Mutating a minibinder against a Chitinophagaceae PepSY-like protein

The target was a putative beta-lactamase-inhibitor-like PepSY-like domain-containing protein from Chitinophagaceae, possibly just one domain of it.

Target sequence: MKNTFFLICTGLMLTVGAQAQTKKKSASVKAKVSVPESVDASFKTNFAVAEGNKWSKNYTGNYVATFKNADSRTQVSEFNPAGIWVKSKTTFDVANPLPENITTAVQTKYAGSTINELEKVEIAGMTPYYRVKLTTADTKTKEIILNEEGSMVRL

Starting binder: SSKKYKKFIKKLIKIYYKVYEEGKKKGMSKEEIKKELKKFNEEKIKENPENAPYFEFVLELILNAVDD

All structures and outcomes here were predicted by computer, and none was tested experimentally.

Round 1. The binder with p.Ile45Phe was predicted to fall far short of the starting design. Ile45, in the binder's second helix, lay against Tyr59 in a target loop. Phenylalanine still touched Tyr59, but the binder shifted, picking up contacts with target Val86 and Tyr129 elsewhere. The ring may have been too bulky for the original arrangement, and Ile45 stayed.

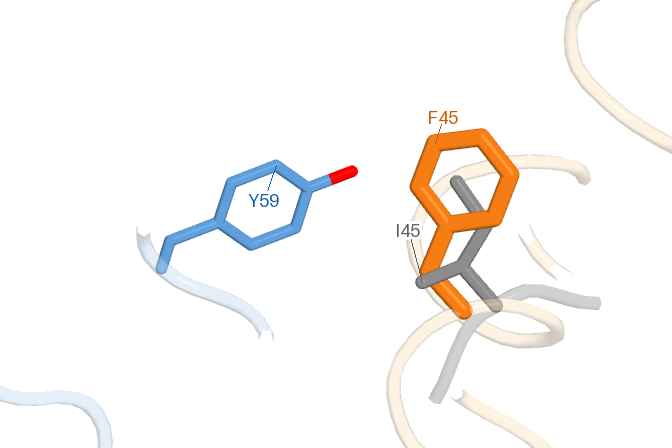
p.Ile45Phe beside target Tyr59, with the old binder laid onto the new pose, the old side chain gray, the new one orange and the target blue. In every panel, a dashed line is a polar contact in that particular model; the description keeps to bonds found in a majority of the models.

Round 2. The p.Tyr5Val variant was predicted to associate with the target more readily than the starting design. Both side chains at this first-helix position rested on target Gly125, but with valine, binder Ser2 gained a backbone-to-backbone hydrogen bond to that glycine. Probably the smaller residue let the binder's N-terminus approach the loop. This became the best design so far.

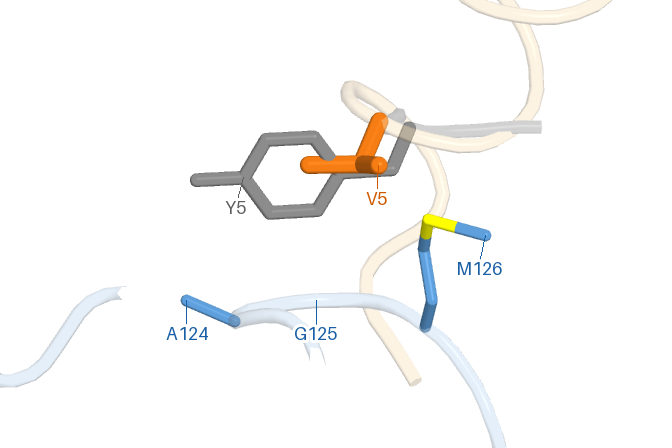
p.Tyr5Val near target Ala124, Gly125 and Met126.

Round 3. As a variant of the best design so far, p.Glu60Tyr was a weaker binder in the prediction. Glu60, in the third helix, lay against target Arg131 and Ile145 and formed a salt bridge with the arginine, though it also sat near the like-charged Glu143. Tyrosine kept the packing and hydrogen-bonded to Glu143, but gave up the salt bridge. A large ring was apparently a poor exchange, and Glu60 stayed.

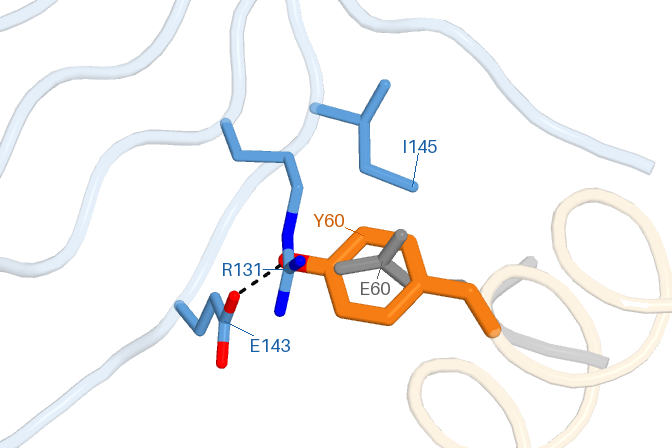
p.Glu60Tyr with target Arg131, Glu143 and Ile145.

Round 4. Once p.Glu60Gln and p.Ile62Leu were made, the modelled interaction was about as strong as in the best design so far. Gln60 hydrogen-bonded to target Arg131 and still touched Ile145, while Leu62 met target Leu155 as isoleucine had. The salt bridge therefore looked dispensable, perhaps because a neutral amide could engage Arg131 without repelling Glu143. Neither mutation was kept.

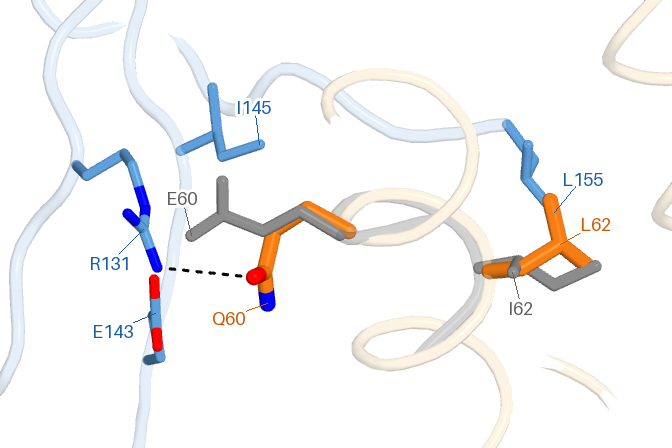
p.Glu60Gln and p.Ile62Leu with target Arg131, Glu143, Ile145 and Leu155.

Round 5. In the p.Tyr17Phe variant, predicted binding was essentially preserved. Tyr17, in the binder's first helix, had touched target Leu155, whereas phenylalanine made no lasting contact with the target. That suggested neither the hydroxyl nor this contact contributed much. Tyr17 stayed.

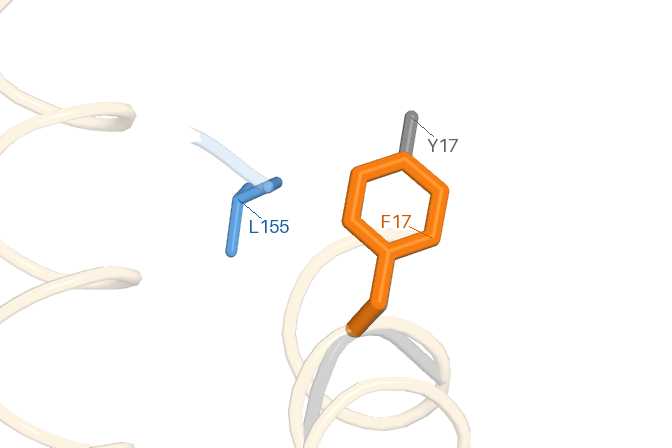
p.Tyr17Phe near target Leu155, with the old binder laid onto the new pose.

Round 6. Against the best design so far, p.Ile45Met with p.Glu56Trp was predicted to make a poorer binder. Met45 still met target Tyr59. Trp56, in the third helix, kept a hydrogen bond to Tyr59 but could not form glutamate's salt bridge with target Lys87, and binder Glu60 lost touch with target Ile145. The missing charge pair was a plausible cause, though either mutation could have been responsible. Both were dropped.

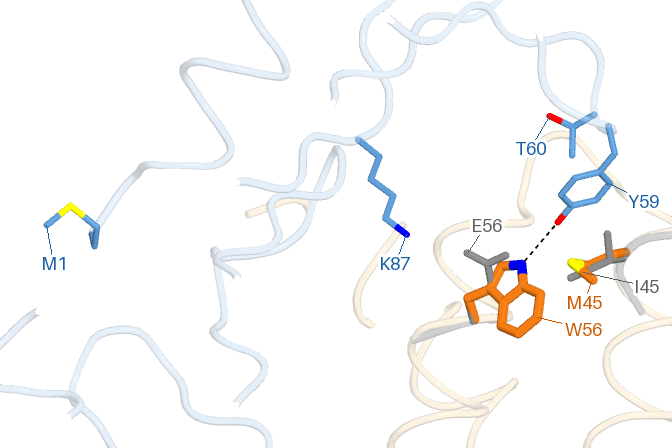
p.Glu56Trp and p.Ile45Met with target Tyr59, Thr60 and Lys87.

Round 7. The binder with p.Ser2Asp and p.Ala65Glu was predicted to match the best design so far. Asp2, in the N-terminal loop, kept the hydrogen bond to target Gly125, which made sense for a bond between backbones. Glu65, late in the third helix, touched target Leu155 as alanine had. The added charges found no salt-bridge partners on the target and were not carried forward.

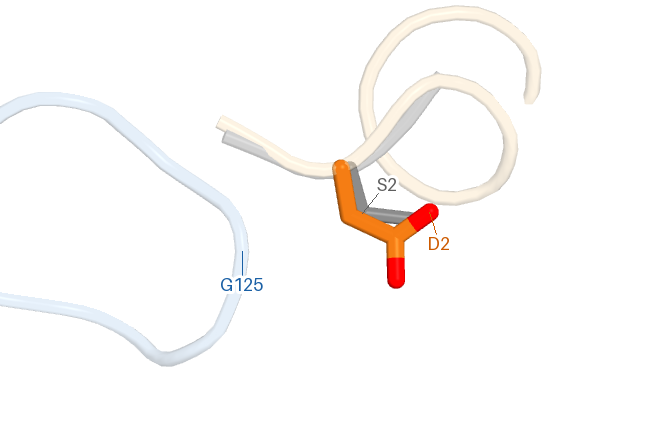
p.Ser2Asp beside target Gly125.

Round 8. The p.Glu42Leu variant was expected to associate about as readily as the best design so far. Neither glutamate nor leucine at this second-helix position held a consistent contact with the target, so the greasier side chain presumably had nothing to gain. Glu42 stayed.

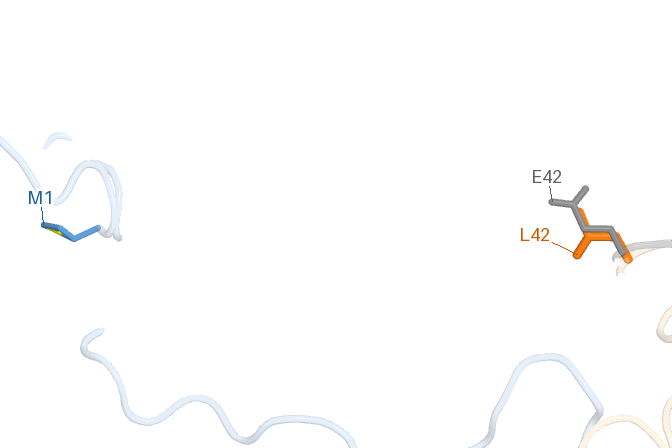
p.Glu42Leu, shown with target Met1.

Round 9. Adding p.Pro53Ala and p.Ile62Ala to the best design so far gave a stronger predicted binder. Pro53, early in the third helix, had touched target Lys87 and Ile123, and alanine kept only Ile123. Ala62 still reached target Leu155. Elsewhere, binder Ile9 gained target Met126 and binder Leu61 gained target Arg154. Trimming the side chains may have let the helices settle closer, though the credit could not be divided. The double mutant became the best design so far.

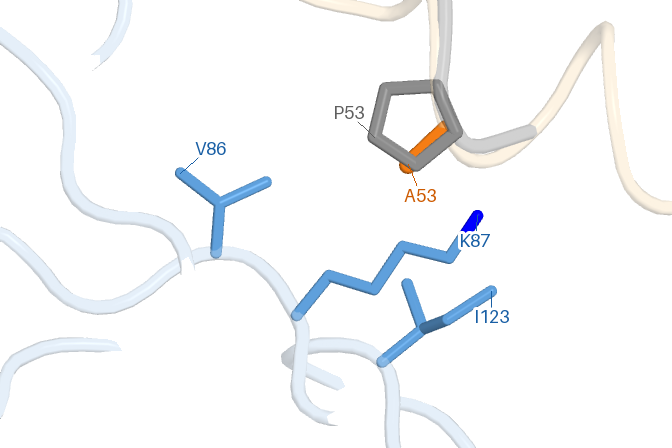
p.Pro53Ala near target Val86, Lys87 and Ile123.

Round 10. Once p.Leu61Tyr and p.Asn64Lys were made, the computed interaction was undermined. Leu61 had nestled against target Ile145, Val153, Arg154 and Leu155. Tyrosine added a hydrogen bond to the Leu155 backbone but lost Ile145 and Arg154, while Lys64 lay along target Glu143, Ile144 and Ile145, which asparagine had only grazed. Binder Phe57 gained Leu155, but binder Tyr17 and Ala62 lost it, and binder Ala53 left target Ile123. The ring may have pried the surfaces apart, although lysine's part was not separated. Both mutations were discarded.

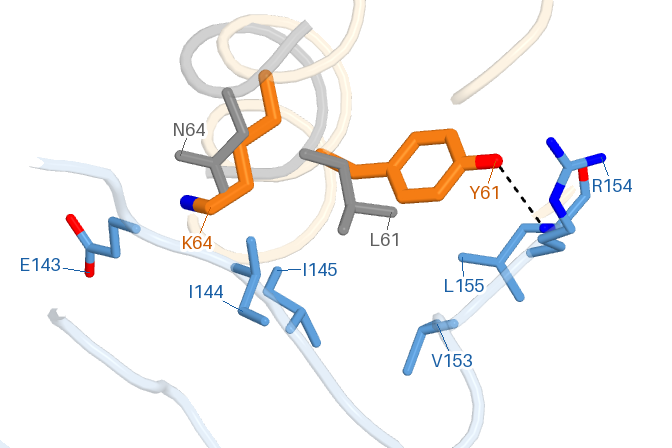
p.Leu61Tyr and p.Asn64Lys with target Glu143 to Ile145 and Val153 to Leu155.

Round 11. In the p.Leu61Phe variant, the predicted interaction was severely weakened. Phenylalanine also lost target Ile145 and Arg154, kept Val153 and Leu155, and touched target Ile8 as the binder changed position. Binder Tyr17, Ala53 and Ala62 again lost their contacts. Since this mutation came alone, it pointed to a site that suited leucine's branched shape far better than a flat ring. Leu61 stayed.

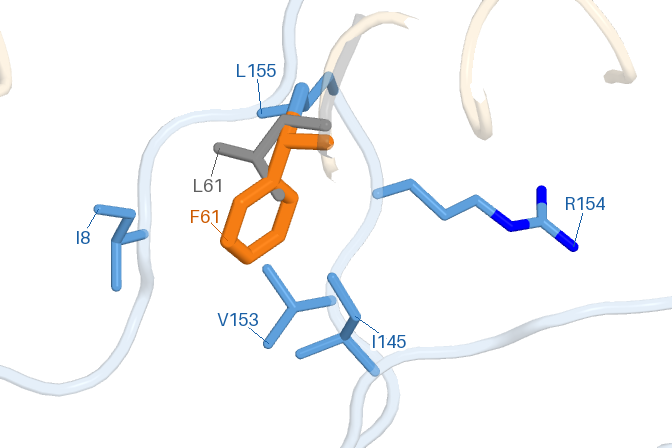
p.Leu61Phe with target Ile8, Ile145, Val153, Arg154 and Leu155, the old binder laid onto the new pose.

Round 12. Against the best design so far, p.Gly23Leu with p.Ala53Pro was predicted to leave binding about unchanged. Position 23, in the first helix, stayed clear of the target, and the restored proline touched target Ile123 just as alanine had. This hinted that the gain in round 9 owed more to Ala62, though that mutation was never tried alone. Gly23 and Ala53 stayed.

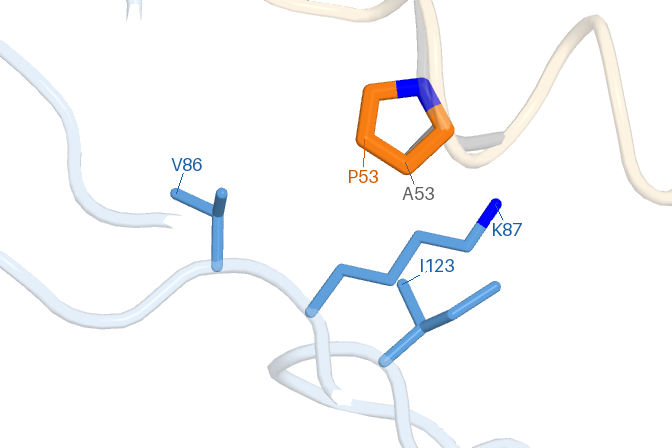
p.Ala53Pro near target Val86, Lys87 and Ile123.

Round 13. The binder with p.Ala65Leu came out level with the best design so far in predicted binding. Leucine met target Leu155, as alanine and glutamate had, and found no new partner. The position seemed to lie at a tolerant edge of the interface, and Ala65 stayed.

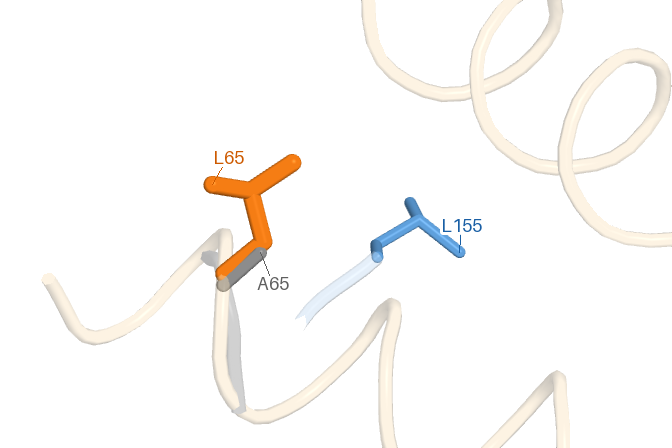
p.Ala65Leu beside target Leu155.

Round 14. The p.Asn64Met variant was predicted to associate about as readily as the best design so far. Where asparagine had only brushed the target strand, methionine settled against its Ile144 and Ile145. The contacts did not explain why this sensible hydrophobic pairing brought no gain. Asn64 stayed.

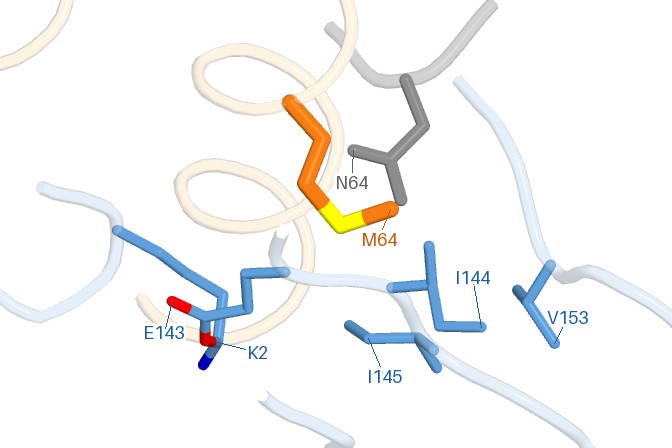
p.Asn64Met near target Glu143, Ile144, Ile145 and Val153.

Round 15. As a variant of the best design so far, p.Ala52Val was a roughly equal binder in the model. Valine, at the start of the third helix, turned a glancing contact with target Thr60 into a fuller one, and binder Glu60 came up against target Glu143. The extra packing may have been too peripheral to matter, and Ala52 stayed.

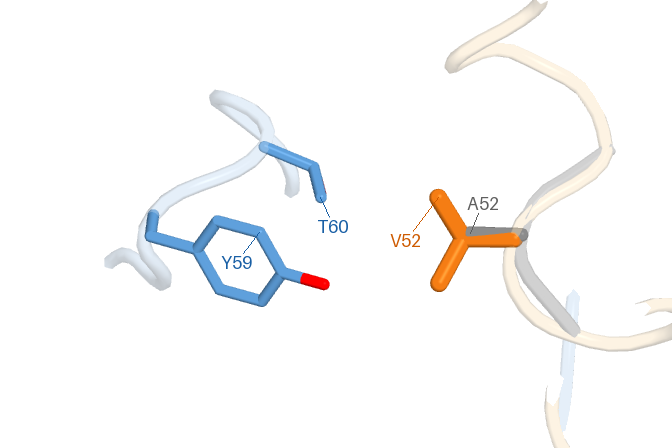
p.Ala52Val near target Tyr59 and Thr60.

Round 16. Once p.Tyr54Phe was made, the predicted interaction held at about the level of the best design so far. Phenylalanine kept this third-helix residue's packing on target Ile123 and Met126 but lost the hydrogen bond to the backbone of target Ala124. The hydroxyl appeared to add little beyond what the ring supplied. Tyr54 stayed.

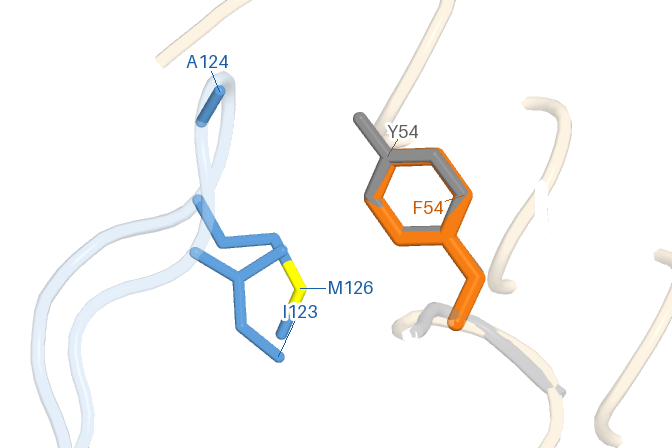
p.Tyr54Phe with target Ile123, Ala124 and Met126.

Round 17. In the variant with p.Ile45Val and p.Leu61Phe, the modelled interaction was greatly weakened. Val45 still touched target Tyr59, but Phe61 again kept Val153 and Leu155 while losing Ile145 and Arg154 on the target. The binder moved, and its Ile9, Tyr17 and Ala53 came away from target Met126, Leu155 and Ile123, respectively. Phe61 alone had already caused a large drop, so little could be inferred about valine. Neither was kept.

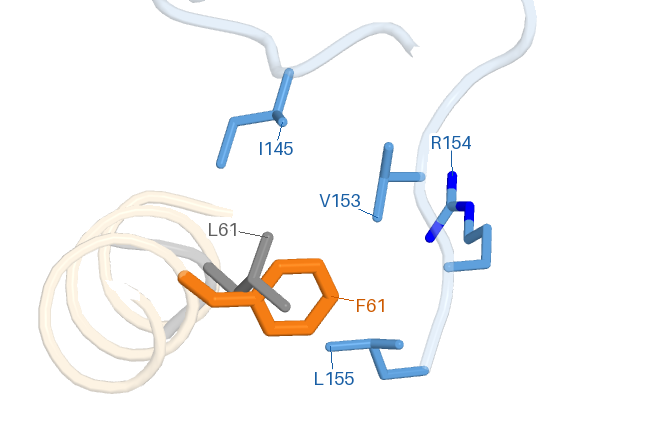
p.Leu61Phe with target Ile145, Val153, Arg154 and Leu155.

The best design overall came from round 9 and carried p.Tyr5Val, p.Pro53Ala and p.Ile62Ala. It was predicted to bind far better than the starting design, with a confidently modelled interface.

Final binder: SSKKVKKFIKKLIKIYYKVYEEGKKKGMSKEEIKKELKKFNEEKIKENPENAAYFEFVLELALNAVDD

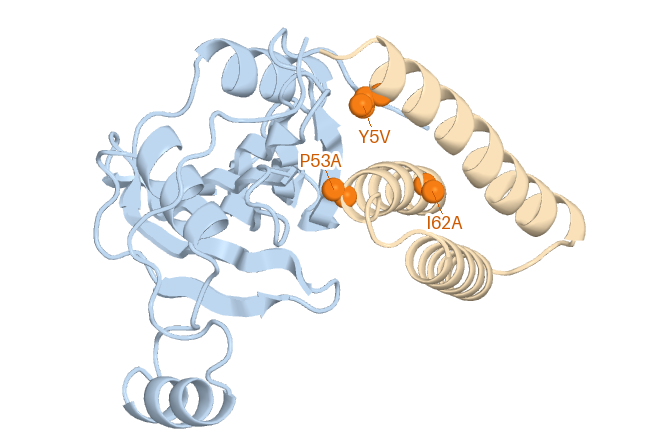
The whole final complex, with the target pale blue, the binder pale orange and the side chains that differ from the start as orange spheres.

The predictions favored a mostly hydrophobic interface built around the binder's third helix, with leucine at 61 against target Ile145 and Val153 to Leu155. Binder Ile9, Phe57 and either tyrosine or phenylalanine at 54 covered target Met126, and isoleucine at 45 was never bettered against target Tyr59. Compact side chains were favored at binder position 5, where valine came with a backbone hydrogen bond to target Gly125, and probably at 62, beside target Leu155. Binder position 60 accepted glutamate or, apparently, glutamine facing target Arg131, and Glu56 looked worth keeping opposite target Lys87. The changes to avoid were aromatic rings at binder positions 45, 60 and especially 61, and possibly 56, while larger hydrophobic residues at 42, 52, 64 or 65 brought no predicted gain.